# Minibinder variants against a Streptomyces cupin domain protein

The binder covers a patch of β-strands and neighbouring loops on the (S)-ureidoglycine aminohydrolase cupin domain-containing protein from Streptomyces. The strands present mostly aromatic and aliphatic side chains, while the loops offer acidic residues, small residues and exposed backbone.

Target sequence: MTNTEGYASSSVTAQSWEPYVEDGRETGEIHWLVQAEEGQMSGLWRIGPVEGAEFPYKPAATDTFHVIEGEAELETPDGEKIEVVAGGIYSFPAGFAATWRTRSPFMKFFVVG

Starting minibinder, 94 residues: SFNMQAMAYFLVIVKGLRELVRLRGGDEAARRRIAEQVKENVKEMLKRASPEQLRKQIKVLEKLAEELKDDPEVVKLIEEIIRDLEERLRELEQ

Predicted complex (target, then binder):
């Protein structure tokens, strides 16, 4: 059984952040809220002030998020550009593929799974 | 080091294993397709998971096998997956 009998809470002022590394590339930091081995994950993801940071975005499970701060762009292989901006709420399915381009300091609350 | 994609693949793997049990006695072609998808997701996960993630995932799969023991075919698949994870763990730690 999971250990989800309690609750979890956090905020953008959280102090516990860990580097996120994918395919040998450090792409921002994560502050975890929930890590359930058979359910879903949630937390905050942020990337520093590096304008123009670019990396592949290919969620392995549905990635639903609310943008707390900043701007980014997703560009699909077909050339469609999707603006990802503060206040926006987005959900991308497993198998979605795009290039993620961060345009400012950026933070989102995400739920994966 | 934590890899989010490895964990995301693992969530889908667990969901697939539970779906196989849910479909027991039903559409065998769908069960075969789902089992194939689980195996492919294991391959993708193993490319990315760290030793720490693999150890946690093995424990979860052992618990899952006990939970799903009423379906011997799914238990056999879980045991095969555990062996793959253990082999990968050995590779990473040599």
């Amino acid at each position: 059984m999971t250990n989800t009998e309690g609750y979890a809470s956090s905020s953008v002022t959280a102090q516990s952040w860990e580097p996120y590394v994918e395919d040998g590339r450090e792409t921002g930091e994560i502050h975890w809220l929930v890590q359930a081995e058979e359910g879903q994950m949630s937390g905050l993801w942020r990337i520093g002030p590096v304008e123009g940071a670019e990396f592949p975005y290919k969620p392995a499970a549905t990635d639903t998020f609310h943008v707390i701060e900043g701007e980014a762009e997703l560009e699909t292989p077909d050339g469609e550009k999707i603006e990802v901006v503060a206040g926006g709420i987005y959900s991308f399915p497993a198998g979605f593929a795009a290039t993620w381009r961060t345009r400012s300091p950026f933070m989102k609350f995400f739920v994966v799974g | 080091s934590f890899n989010m994609q490895a964990m995301a693949y693992f969530l889908v793997i667990v969901k697939g294993l539970r779906e196989l049990v849910r479909l027991r006695g039903g559409d065998e072609a769908a069960r075969r397709r789902i089992a194939e998808q689980v195996k492919e997701n294991v391959k993708e996960m193993l490319k990315r998971a760290s030793p720490e993630q693999l150890r946690k995932q093995i424990k979860v799969l052992e618990k899952l096998a006990e939970e799903l023991k009423d379906d011997p075919e799914v238990v056999k698949l879980i045991e095969e997956i555990i062996r793959d994870l253990e082999e990968r763990l050995r590779e990473l730690e040599q």

At the start, the binder's helix 1 makes most of the interface. Its M4 rests on target strand residues Y20, I30, W32, M41 and F110, with binder F2 alongside. Binder M7 and L11 meet the target around the E37–Q40 loop, while binder Q5, A8, Y9 and V12 face the target loop containing A60 and A61.

All structures, and all verdicts on whether a mutation strengthens, weakens or maintains binding, come from computation rather than measurement. Each variant is made from and compared with the working design, meaning the best design so far.

## 1. F2M

F2M leaves predicted binding about the same. In the loop before helix 1, phenylalanine lies against target W32 and M41, whereas methionine only grazes target Y20 and V21. The contacts do not explain why this loss is tolerated. The working design keeps F2.

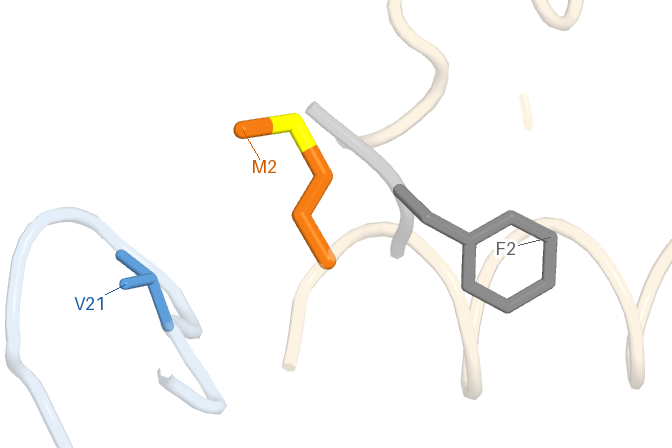
F2M near target V21, with the old binder laid onto the new pose, the old side chain gray, the new one orange and the target's residues blue. Dashes in these pictures mark polar contacts in a single prediction; the text follows the consensus of the predictions, so the two can differ.

## 2. M4Y

M4Y is expected to reduce affinity. Methionine at this helix 1 position sits among the target's hydrophobic strand residues, but with tyrosine the binder cannot be placed reliably. One possible cause is the cost of burying a hydroxyl without a hydrogen-bond partner. The mutation is dropped.

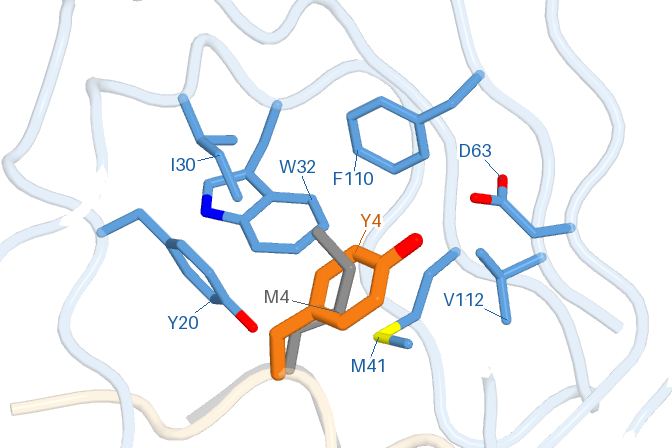
M4Y with target Y20, I30, W32, M41, D63, F110 and V112.

## 3. M4F

M4F is expected to enhance affinity and enters the working design. Phenylalanine retains methionine's target partners and also reaches V112. Elsewhere, binder F2 gains contact with target Q35, and binder M7 with target A36. A rigid, nonpolar ring probably fills the patch more completely, which points to the hydroxyl as tyrosine's problem.

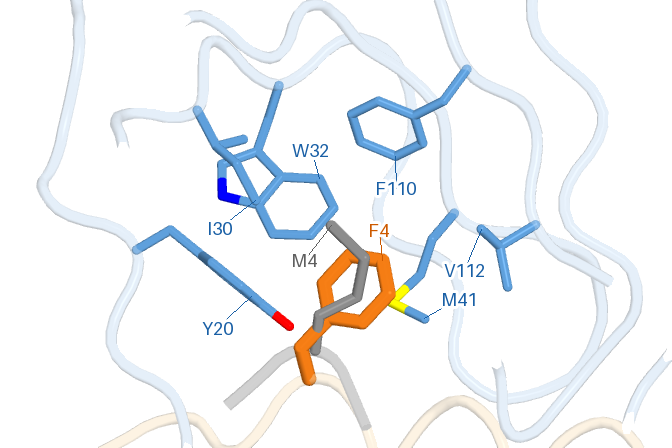
M4F among target Y20, I30, W32, M41, F110 and V112.

## 4. F10H

The predicted effect of F10H is strongly negative. F10, on helix 1, leans against target E37, and the histidine variant has no dependable bound arrangement. The smaller, more polar ring may weaken packing at the interface edge or within the binder, though the contacts cannot settle this. F10 stays.

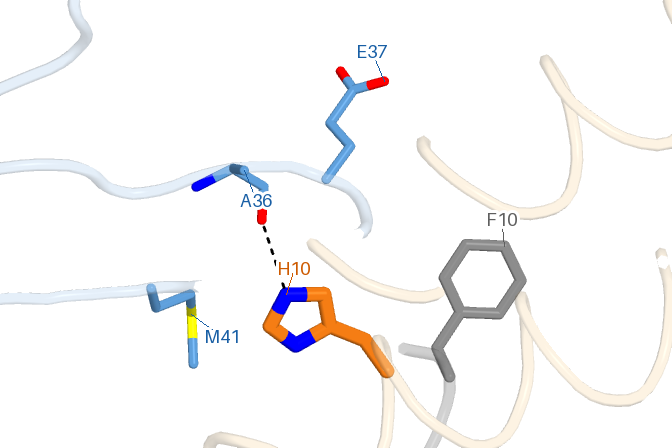
F10H beside target A36, E37 and M41.

## 5. A8M

A8M makes a far poorer predicted binder. Alanine on helix 1 sits directly against target A60, and with methionine the model finds no convincing placement. The helix probably approaches this loop too closely to accommodate a long side chain, and A8 is retained.

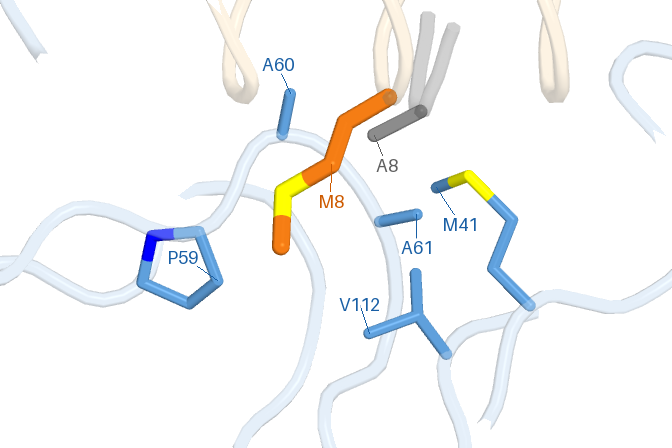
A8M with target M41, P59, A60, A61 and V112.

## 6. K15H

K15H is disfavored by the calculation and is not kept. Lysine, farther along helix 1, just brushes the target's terminal G113. Histidine makes no consistent target contact, and binder M7 loses its contact with target Q35. Lysine's reach or charge may matter, but so faint a contact is thin evidence.

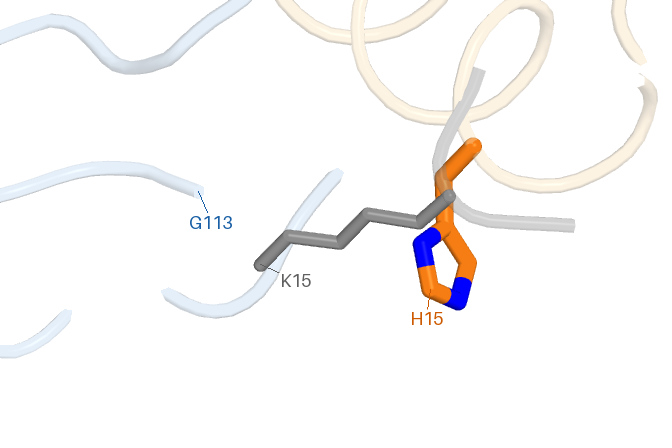
K15H near target G113.

## 7. M7Q

M7Q is expected to help, and it joins M4F in the working design. Methionine on helix 1 lies against target Q35, A36, E37 and M41. Glutamine keeps the M41 contact and hydrogen-bonds to the backbone of A36 and E37. With similar length but an amide tip, it can pair with exposed peptide groups. This apparently outweighs the loss of packing between binder F10 and target E37, and between binder V60 and target E38.

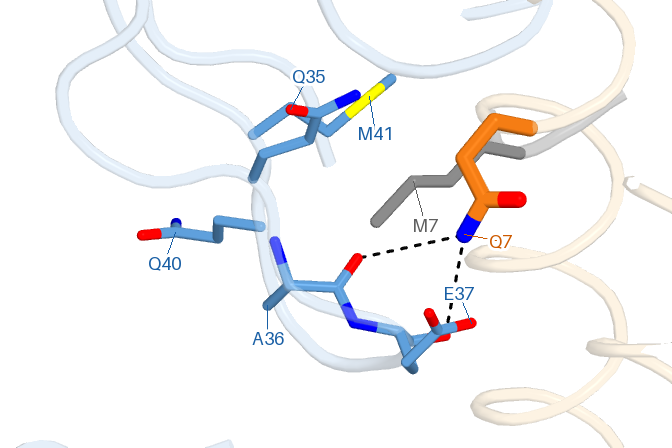
M7Q alongside target Q35, A36, E37, Q40 and M41.

## 8. Q5F

Q5F is expected to reduce affinity sharply. Glutamine on helix 1 touches target E22 and hydrogen-bonds to the backbone of target K58 and A60. Phenylalanine preserves only the E22 contact. Its ring cannot replace the amide's hydrogen bonds, which likely accounts for the penalty. The working design retains Q5.

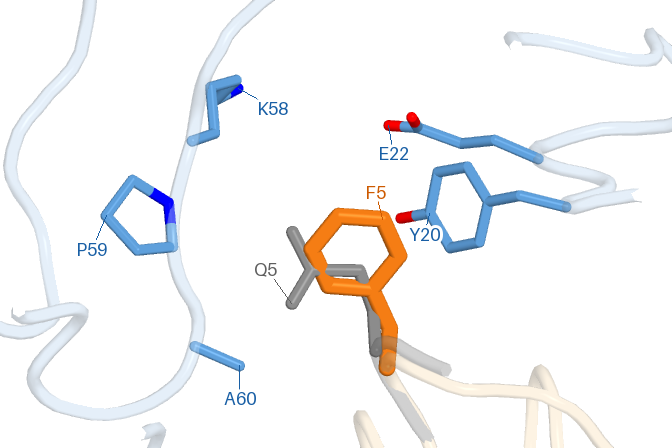
Q5F with target Y20, E22, K58, P59 and A60.

## 9. F2I

With F2I, the design is a poorer predicted binder, so F2 remains. The loop phenylalanine rests on target W32, while isoleucine only skims target P19, V21 and Q35. Binder Q7 also loses its hydrogen bond to target E37. Since methionine is tolerated in variant 1, the difficulty may be isoleucine's shorter, branched shape more than the missing ring.

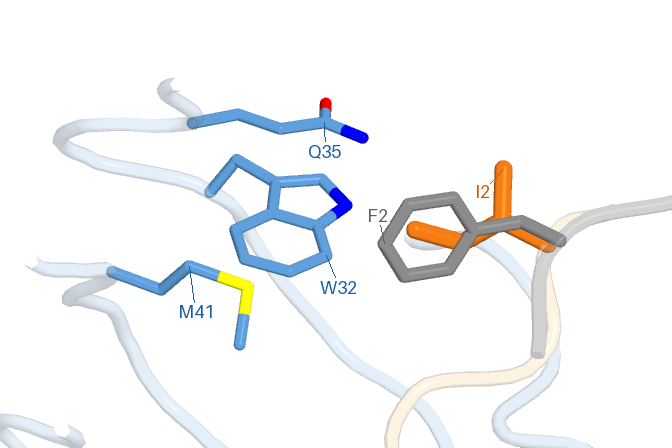
F2I beside target W32, Q35 and M41.

## 10. R48K

The predicted effect of R48K is neutral. Arginine on helix 2 makes only glancing contact with target D23, whereas lysine forms salt bridges with target E22 and D23. Both side chains are positive, and exposed ion pairs compete with water, which may be why the new bridges bring no clear benefit. R48 is kept.

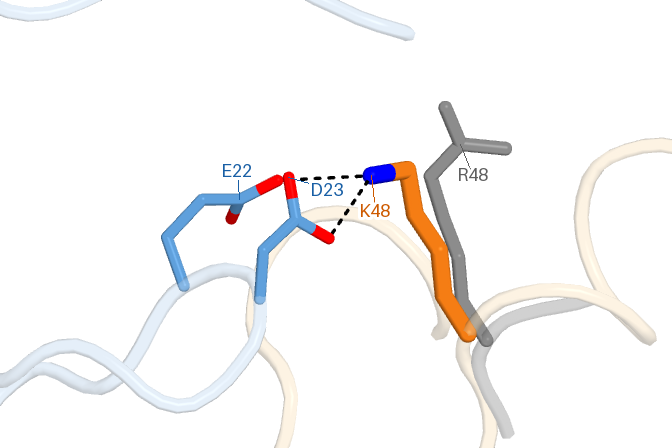
R48K facing target E22 and D23.

## 11. F4L

The calculation strongly disfavors F4L. Leucine still meets target Y20, W32, M41 and F110, but no longer reaches I30 or V112, and the hydrogen bond from binder Q7 to target E37 disappears. Hydrophobicity alone seems insufficient for a patch that suits the breadth of a phenyl ring. F4 stays in place.

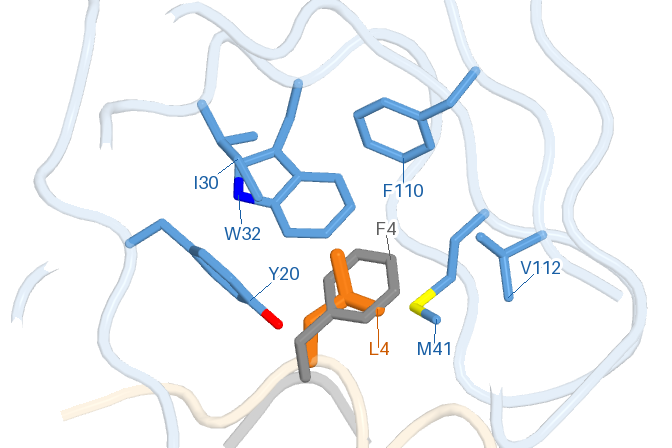
F4L among target Y20, I30, W32, M41, F110 and V112.

## 12. F2A

F2A is expected to hurt and is set aside. Trimming the loop residue to a methyl group removes its packing against target W32 and leaves a faint contact with target V21. A new hydrogen bond joins the backbones of binder F4 and target V21, but apparently does not make up for the lost bulk.

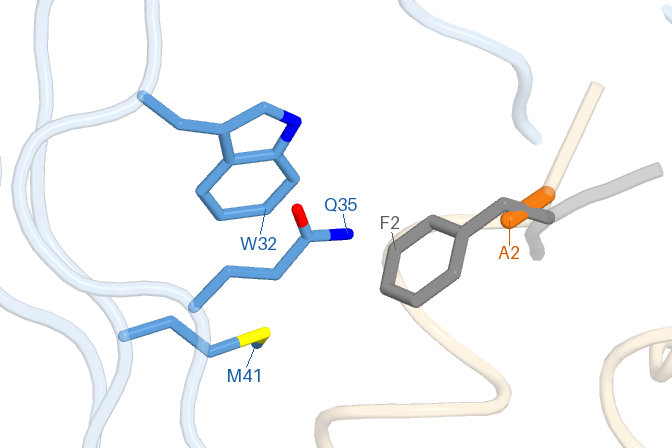
F2A with target W32, Q35 and M41.

## 13. V12S

V12S gives a better predicted binder and is carried forward. Valine on helix 1 rests against target A61, while serine hydrogen-bonds to the backbone of target A60. Binder Q5 trades its backbone partner A60 for target D23, and binder V60 shifts from target E37 to E38. A small hydroxyl side chain plausibly suits the exposed loop backbone, although these rearrangements may also contribute.

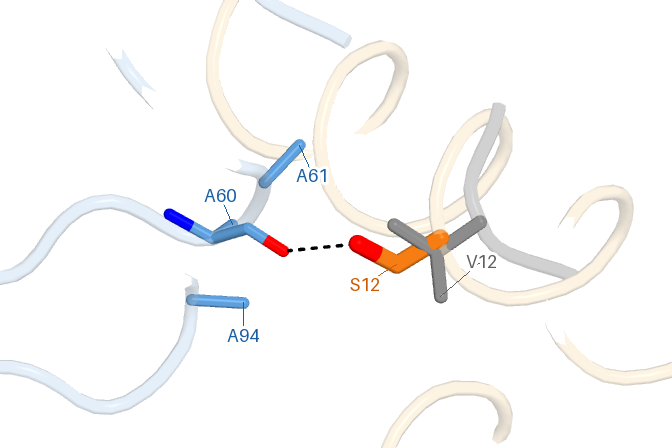
V12S near target A60, A61 and A94.

## 14. L11I

L11I makes little difference to predicted affinity. Both isomers on helix 1 contact target G39, Q40 and M41, with isoleucine exchanging E38 for A61. Binder Q5 loses its hydrogen bond to target D23. The site appears to accept either aliphatic shape, and the working design continues with L11.

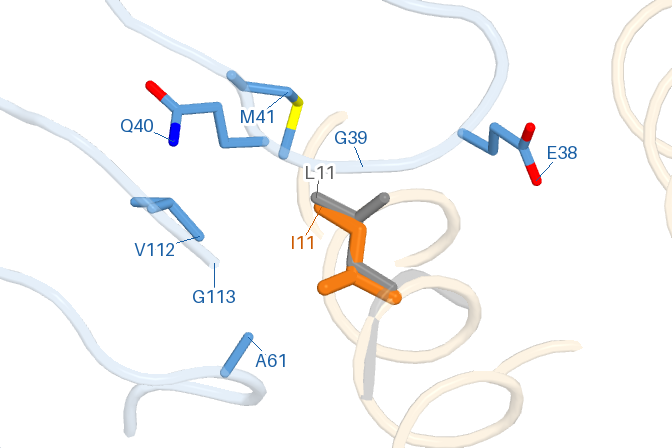
L11I with target E38, G39, Q40, M41, A61, V112 and G113.

## 15. F2V

For F2V, the predicted effect is negative. Phenylalanine here covers target W32, Q35 and M41, whereas valine scarcely reaches Q35. The hydrogen bond between binder Q5 and target D23 is also lost. Like isoleucine and alanine, valine may be too short for this loop position, and it is not adopted.

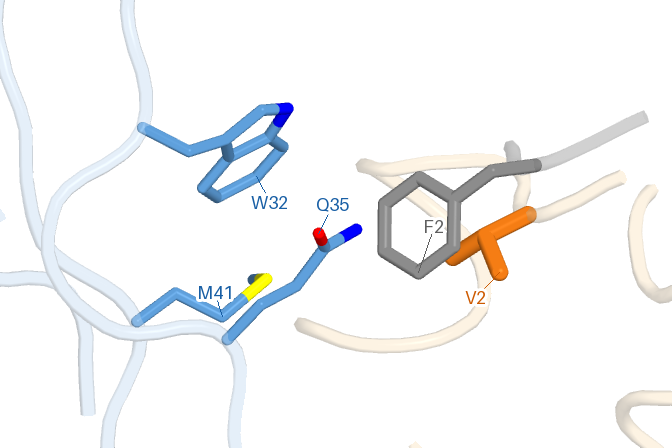
F2V next to target W32, Q35 and M41.

## 16. S12A

S12A is expected to reduce affinity, so serine stays. Without the hydroxyl, this helix 1 residue loses its hydrogen bond to target A60 and only brushes it. Binder A8 also loses contact with A60, and binder Q5 no longer bonds to target D23. With both valine and alanine ranking below serine, the advantage probably comes from the hydroxyl more than from small size.

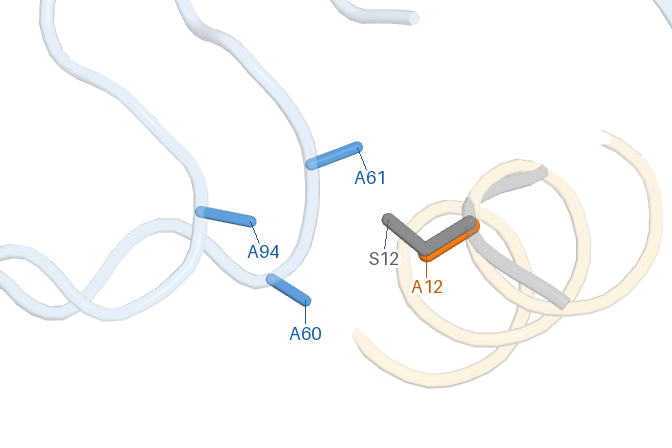
S12A near target A60, A61 and A94.

## The final design

The best design overall is variant 13, which carries M4F/M7Q/V12S. It is a far better predicted binder than the starting design, and its interface is modelled with confidence.

Final sequence: SFNFQAQAYFLSIVKGLRELVRLRGGDEAARRRIAEQVKENVKEMLKRASPEQLRKQIKVLEKLAEELKDDPEVVKLIEEIIRDLEERLRELEQ

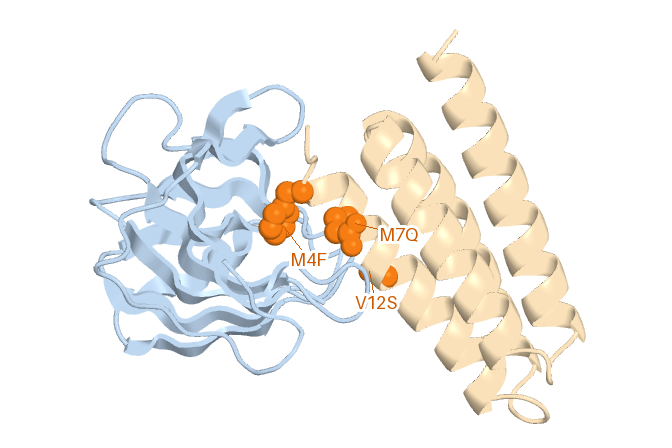
The whole final complex, with the target pale blue, the binder pale orange and the M4F/M7Q/V12S side chains as orange spheres.

## What this target wants from a binder

The predictions favor a hydrophobic anchor on the target's strands, flanked by hydrogen bonds to its loop backbones. The anchor is binder position 4, where phenylalanine spans target Y20, I30, W32, M41, F110 and V112 and outranks methionine, leucine and tyrosine. Binder position 2 appears to need a large or long nonpolar side chain: phenylalanine serves, and methionine matches it in the starting design.

Along helix 1, the calculation prefers neutral polar side chains where target backbone is accessible. Binder Q7 bonds to target A36 and E37, binder S12 to target A60, and binder Q5, in the final model, to target D23. Binder position 8 favors a small residue, while position 11 accepts leucine or isoleucine. Outside this helix, arginine and lysine do about equally well at position 48, opposite target D23. Binder K56 and V60 on helix 3 rest against target E37 and E38 respectively, though no variant tests them.

The largest predicted penalties come from leucine at binder position 4, phenylalanine at 5, methionine at 8 and histidine at 10. The predictions also argue against tyrosine at 4, histidine at 15, and short or β-branched side chains at 2.